Q: What is the target, and how does the starting design sit on it?

A: The target is a fungal lipase-type domain-containing protein from Steinernema carpocapsae.

Target: MVEPLVEEGITVAVVGYDLATKRPLREVVDQVKRAVKFIVDYFPYVEITIGGHSAGGHLASLALSELPEIDRISTLVSICGVYELDDIVHTYIGRLIHLTSEMARNCSLDAAKLVQKFGDKPIVFLKSEFDAPRLKQQNLDLEGVLRSLGAKDLRSVEIPNVDHFSIIENLRFKNHSATRTLIEALGR

Starting 64-residue minibinder: GRVRIYILRRRGDPREVFVFIDDDDDDDDEEFARLFSPGDDDVLEEVVIDDDDDDPEVVVRRLQ

Folding the sequences together gives this model.
């Protein structure tokens, strides 16, 4: 994904964090927040977009809602985000990351807080045509809640002919519709 | 625990930054950095933030 963006003159900072199988989810969120804070300080005087895919979409949104450095972030991008932690608590994934109902509540995105801090800036949702219906519905539900709470520039785009994973894989191709859509969301 | 950030850009002053929160394993992040082949005009940096309770240490390393 990185090469087409760099060819457009966009610096890409890929944030890696400890697996939730090894650390409580709250610690993972706090790692993401520290990474974002470092990046904001490391690149003064430039526009910064934060985004993520799947679980990364949730982490990006949650970190943005909790960080005091909101003014330096100009855009939030979600790519097939996964937001309903209650849906995974009792699943194989929830057991693998030791997710309790209390941790799920602690690490759930507060839509009102996000709109209070970021509601006047672009929020972009990219979704895959062939993603799971429940995941697509989660994104549509969140989009509706954010709009009802006053988000002023919310964009929702469904990318054709991709699934939950191929949407990211195809970002390596500069001419793919997912790639062009992402670059346009970054103000290009 | 540690936070790793891989920064890839053209040489010169950056005008825009996209912060991507990766949903992959930390090991996959290291493989990603190794598999990505920056061109001659590119800069690749690794940032490691050690998140000990007292005072986080930050190490910045230029890989290219």

The binder's first two strands flank the target strand around Thr11 to Val15, pairing with its backbone, and the second also pairs with the target's Glu47 to Gly51 stretch. The binder's third strand lies against the target helix bearing Phe38. All structures and binding effects here are computed estimates that experiments would have to confirm.

Q: What do the binder substitutions isoleucine 21 to asparagine, aspartate 23 to phenylalanine and valine 60 to tryptophan do to binding?

A: They leave predicted binding about unchanged. Asn21 loses isoleucine's contact with target Val32, Ile50 and Leu59 but adds hydrogen bonding. Phe23 trades a hydrogen bond to target His53 for packing around Tyr17, and Trp60 settles against target Phe38 and Tyr42. Gains and losses may cancel, and the starting design remains the current lead.

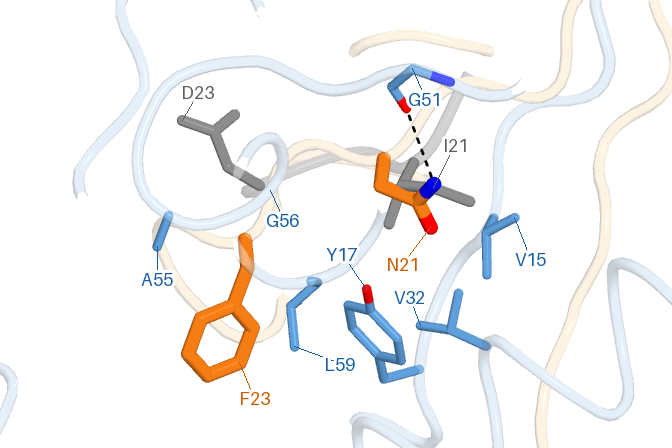
Isoleucine 21 to asparagine and aspartate 23 to phenylalanine near target Tyr17, Val32 and Leu59, with old side chains gray, new ones orange and target residues blue. Only one of the repeated predictions is pictured each time, with dashes for its possible hydrogen bonds; the text counts only contacts that most of the models share.

Q: Better, worse or tie: phenylalanine 18 to lysine, isoleucine 21 to tryptophan and aspartate 25 to leucine?

A: Far worse in the prediction, with no reliable binding arrangement. Phe18 normally sits among target Leu5, Leu182 and Leu186, a poor place for a charge, and tryptophan may crowd the space around position 21. Neither explanation is tested separately.

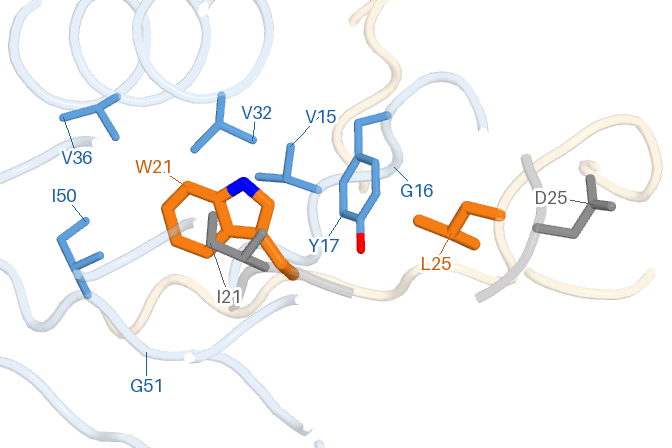
Isoleucine 21 to tryptophan and aspartate 25 to leucine, with target Val15, Tyr17, Val32 and Ile50.

Q: Do arginine 10 to glutamine and glutamate 16 to isoleucine do anything to binding?

A: Not really; they are predicted to be neutral. Gln10 hydrogen-bonds to the backbone of target Val6, where arginine packed. Ile16 replaces the salt bridge to target Arg188 with simple contact, suggesting that this charge pair is dispensable.

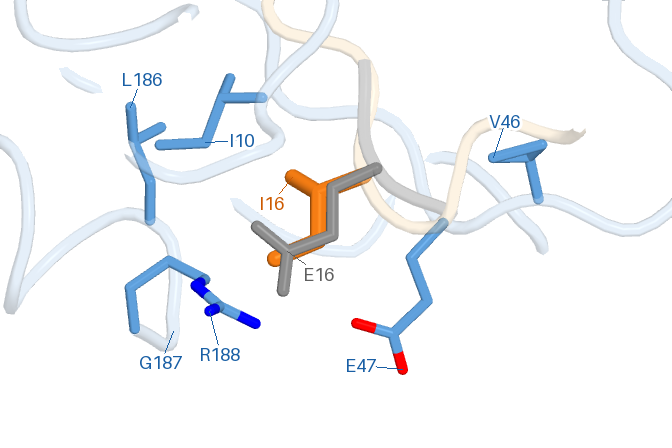
Glutamate 16 to isoleucine, with target Ile10 and Arg188.

Q: Which way do aspartate 22 to valine and aspartate 51 to isoleucine move binding?

A: Upward, by the prediction, and this variant becomes the current lead. Val22 keeps backbone pairing with target Val15 and extends it to Tyr17, plausibly because valine suits a strand better than aspartate. Ile51 gives up a salt bridge to target Arg34 and instead rests against Arg34 and Gln31. Either could account for the gain.

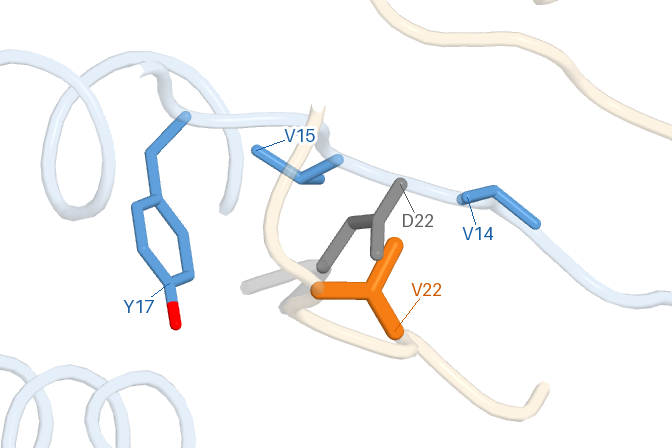
Aspartate 22 to valine, with target Val14, Val15 and Tyr17.

Q: Do aspartate 23 to glutamate and aspartate 24 to alanine reduce affinity?

A: No, predicted affinity stays about where it is. The longer Glu23 reaches target Leu19 but comes near the similarly charged Asp18. Ala24 loses contact with target Gly16 while preserving the backbone bond to Tyr17.

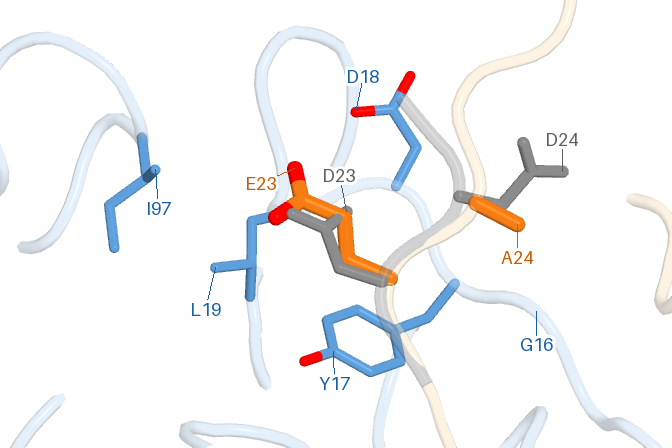
Aspartate 23 to glutamate and aspartate 24 to alanine, with target Gly16, Tyr17, Asp18 and Leu19.

Q: Are phenylalanine 18 to leucine and aspartate 42 to proline likely to hurt the interaction?

A: Yes, they are expected to hurt it. Leu18 retains its backbone bonds but no longer reaches target Leu5, Gly51 or Leu182, so it probably underfills the pocket. Position 42 hardly meets the target, although proline could disturb the binder's third strand.

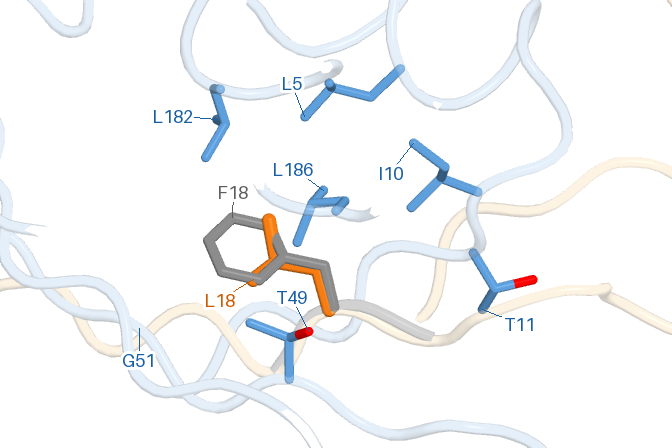
Phenylalanine 18 to leucine, with target Leu5, Thr49, Leu182 and Leu186.

Q: What is the effect of glutamate 16 to methionine with aspartate 25 to asparagine?

A: Computed binding is essentially unchanged. Met16 exchanges contact with target Glu47 for Ile10 and Thr49, keeping the backbone bond to Thr11. Asn25 only grazes the target, as aspartate does in the current lead.

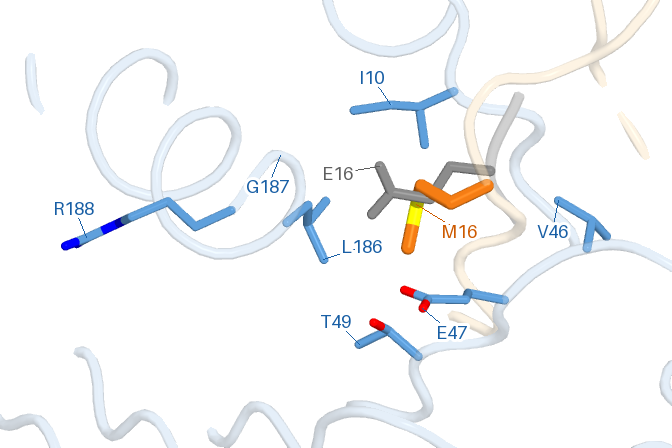
Glutamate 16 to methionine, with target Ile10, Thr49 and Leu186.

Q: How would you tag tyrosine 6 to lysine with arginine 10 to glutamate: better, worse or tie?

A: Worse, as modelled. Lys6 keeps the backbone bond to target Val14, so its contacts explain little. Glu10 loses arginine's packing against target Val6 and Glu7. Since glutamine is tolerated there, repulsion from Glu7 is one possible cause.

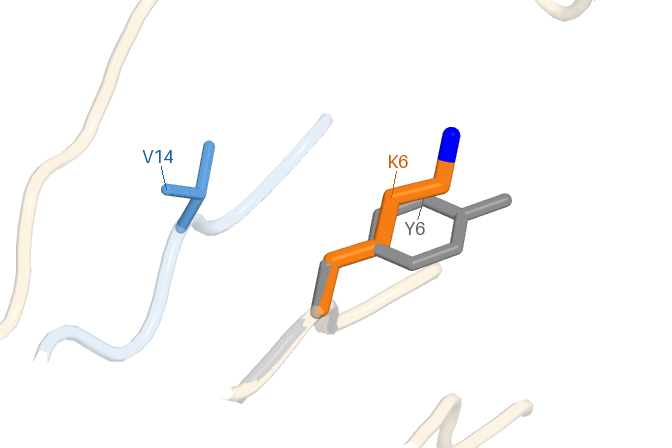
Tyrosine 6 to lysine, with target Val14.

Q: Does binding respond to glutamate 16 to proline, isoleucine 21 to proline and aspartate 23 to glutamate?

A: Yes, it is predicted to strengthen, making this the current lead. Pro16 keeps the bond to target Thr11 and touches Arg188, while Glu23 adds contact with target Leu19. Pro21 still meets target Tyr17 and Val32 but loses other packing and its backbone bonds. The contacts don't explain the gain, though the prolines may stiffen the binder in a useful shape.

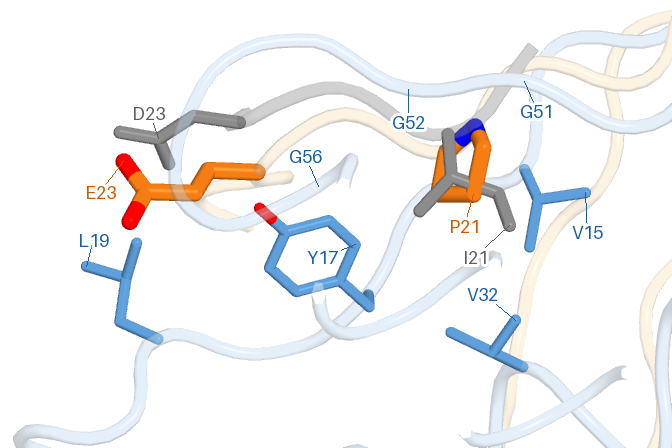
Isoleucine 21 to proline and aspartate 23 to glutamate, with target Tyr17, Leu19 and Val32.

Q: In what direction, if any, do valine 3 to threonine, phenylalanine 18 to glycine and valine 22 to tyrosine shift binding?

A: Downward, in the prediction. Gly18 keeps the backbone pairing but empties the pocket lined by target Leu5, Leu182 and Leu186, the likeliest cost. Thr3 loosens contact with target Gln31, while Tyr22 makes the same contacts as valine.

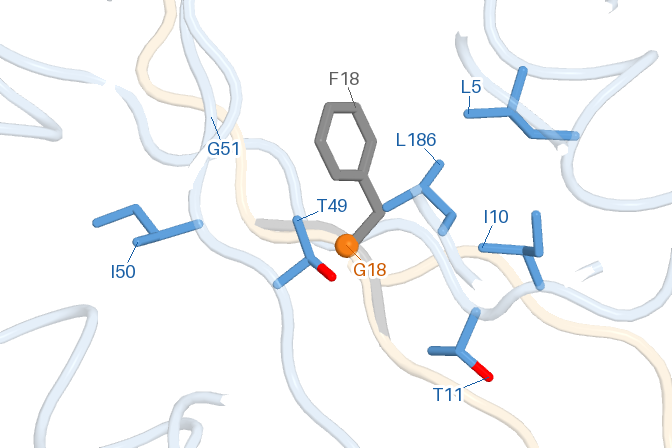
Phenylalanine 18 to glycine, with target Leu5, Thr49 and Leu186.

Q: Does affinity drop with proline 14 to lysine, valine 19 to tyrosine and isoleucine 49 to glutamate?

A: Yes, predicted affinity falls sharply, and no convincing complex forms. Val19 fits against target Ile39 and Ile50, where tyrosine may be too bulky. Glutamate would replace Ile49's hydrophobic contact with target Phe38. Pro14 is peripheral, but the blame cannot be apportioned.

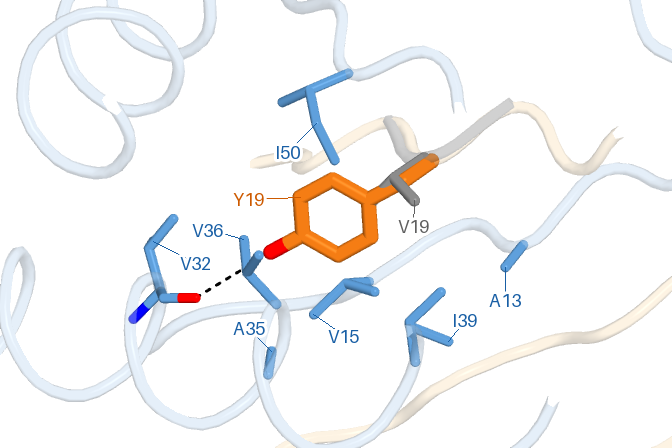
Valine 19 to tyrosine, with target Ala13, Ile39 and Ile50.

Q: Would aspartate 24 to alanine and arginine 34 to serine harm the interaction?

A: No, it is expected to stay about the same. Ala24 preserves contact with target Gly16 and the backbone bond to Tyr17. The binder's position 34 has no lasting target contact with either side chain.

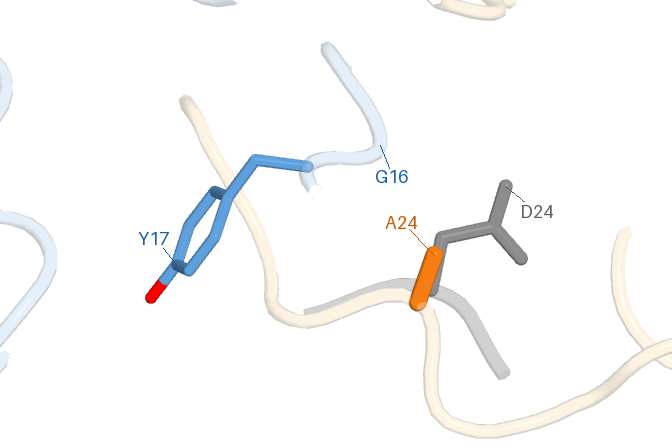
Aspartate 24 to alanine, with target Gly16 and Tyr17.

Q: What happens to binding with aspartate 24 to alanine, phenylalanine 32 to leucine and leucine 35 to methionine?

A: Predicted binding improves, and this becomes the current lead. Ala24 keeps its bond to target Tyr17. Leu32 and Met35, like the residues they replace, only brush the target, near Val14 and Glu3 respectively. Elsewhere, binder Asp26 gains a salt bridge to target Lys22. Ala24 brings no gain in the earlier variants, which hints at a role for the helix substitutions, though their contacts don't show how.

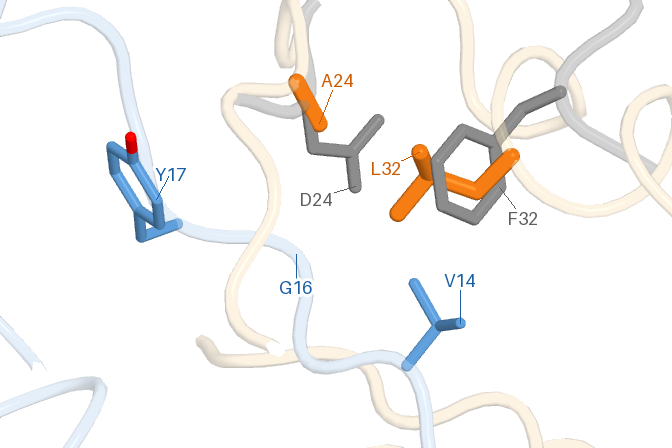
Aspartate 24 to alanine and phenylalanine 32 to leucine, with target Val14, Gly16 and Tyr17.

Q: Is valine 17 to lysine, with leucine 32 to tyrosine and serine 37 to histidine, better, worse or a tie?

A: Far worse, by the computed estimate, although most contacts survive. Lys17 brings a charge against target Phe43, Val46 and Ile48, and shielding it from water may be costly. Tyr32 now rests on target Gly16, and His37 keeps the backbone bond to target Glu3.

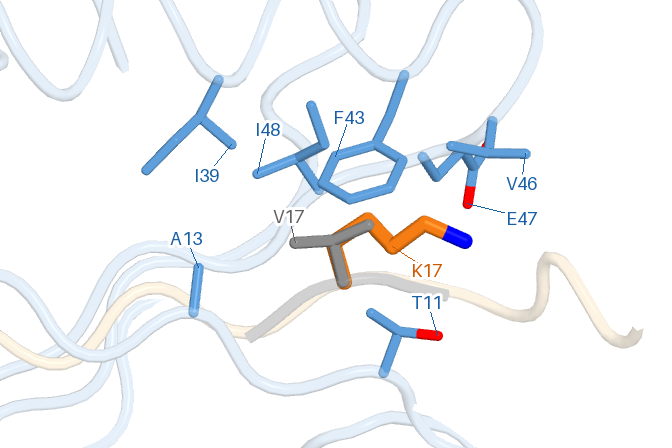
Valine 17 to lysine, with target Phe43, Val46 and Ile48.

Q: Do arginine 15 to serine and glutamate 46 to leucine make any difference?

A: Yes, they greatly weaken predicted binding. Ser15 swaps packing on target Gly9 for a hydrogen bond to Thr11, and position 46 stays off the interface. Polar links to target Glu3, Lys22 and Tyr42 vanish elsewhere, but the local changes don't explain so large a loss.

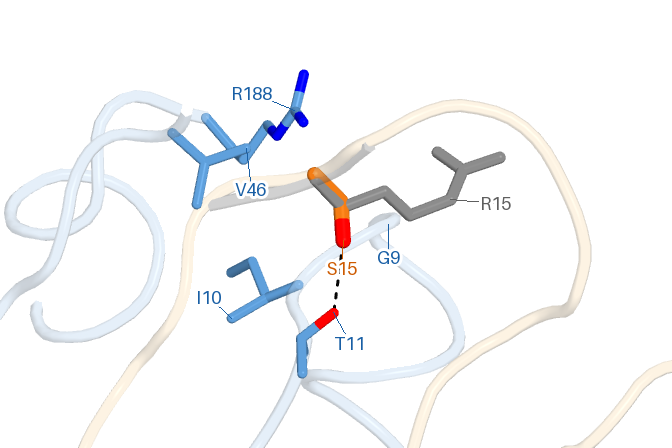
Arginine 15 to serine, with target Gly9 and Thr11.

Q: Where do valine 43 to glutamate and valine 59 to threonine take binding?

A: Steeply downward, as modelled. Neither position holds a steady target contact before or after. Making these strand residues polar may unsettle the binder's own fold, consistent with its Ile5 losing target Phe38 and its Glu45 losing target Tyr42.

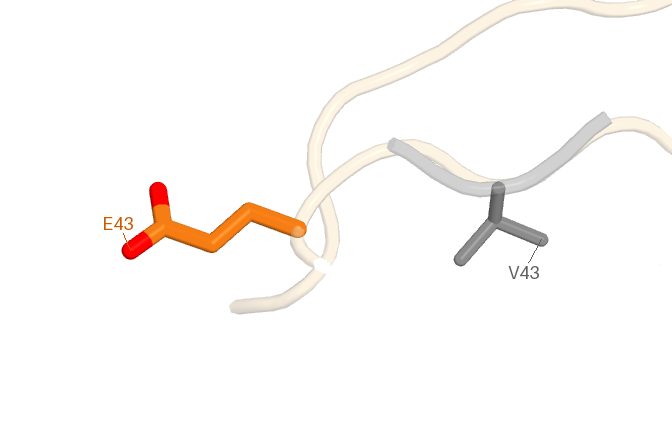
Valine 43 to glutamate, with the old binder laid onto the new pose and no target residue close enough to draw.

Q: Do isoleucine 7 to glutamate and aspartate 27 to glutamate lower affinity?

A: Yes, they are predicted to lower it greatly. Glu7 in the binder abandons the hydrophobic patch of target Ala13, Tyr42 and Phe43 and hydrogen-bonds to Thr11. The first strand slips out of register, with binder Arg4 pairing with target Val14 instead of Gly16. Glu27 also loses aspartate's salt bridge to target Lys22.

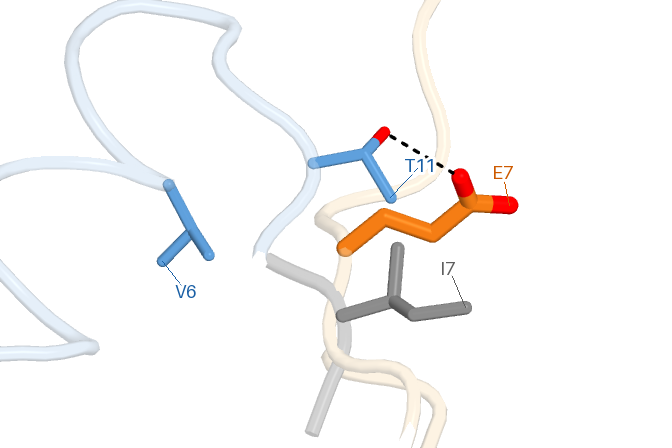
Isoleucine 7 to glutamate, with target Val6 and Thr11 and the old binder laid onto the new pose.

Q: Which design is best overall?

A: The current lead, carrying Pro16, Pro21, Val22, Glu23, Ala24, Leu32, Met35 and Ile51. It is predicted to bind far better than the start, with a confidently modelled interface.

Final design: GRVRIYILRRRGDPRPVFVFPVEADDDDDEELARMFSPGDDDVLEEVVIDIDDDDPEVVVRRLQ

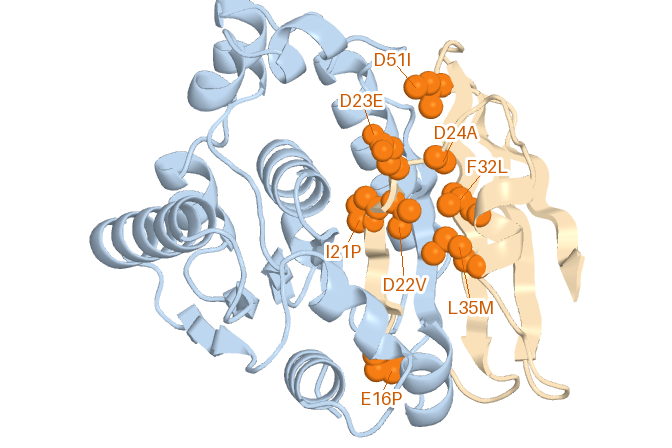
The final complex, with the target pale blue, the binder pale orange and side chains that differ from the start as orange spheres.

Q: What does this target want from a binder?

A: The predictions favor two strands paired in register with the target's backbone and anchored by hydrophobic side chains. In the binder, that means a large aromatic at 18, compact valines at 17 and 19, and isoleucines at 5 and 7 facing the target's Ala35 to Phe43 stretch. Binder Phe20 lies over target Gly51 to His53, while Val47, Ile49 and Val58 cover target Phe38. Acidic residues at 25 to 27 complement target Lys22.

Binder positions 16, 23 and 24 appear tolerant, and 21 accepts proline or asparagine. Because the substitutions come in groups, the cautions are inferences: avoid shrinking Phe18, adding bulk at 19 or 21, placing charges at 7, 17, 18 or 49, or making Val43 and Val59 polar, even though they sit away from the target.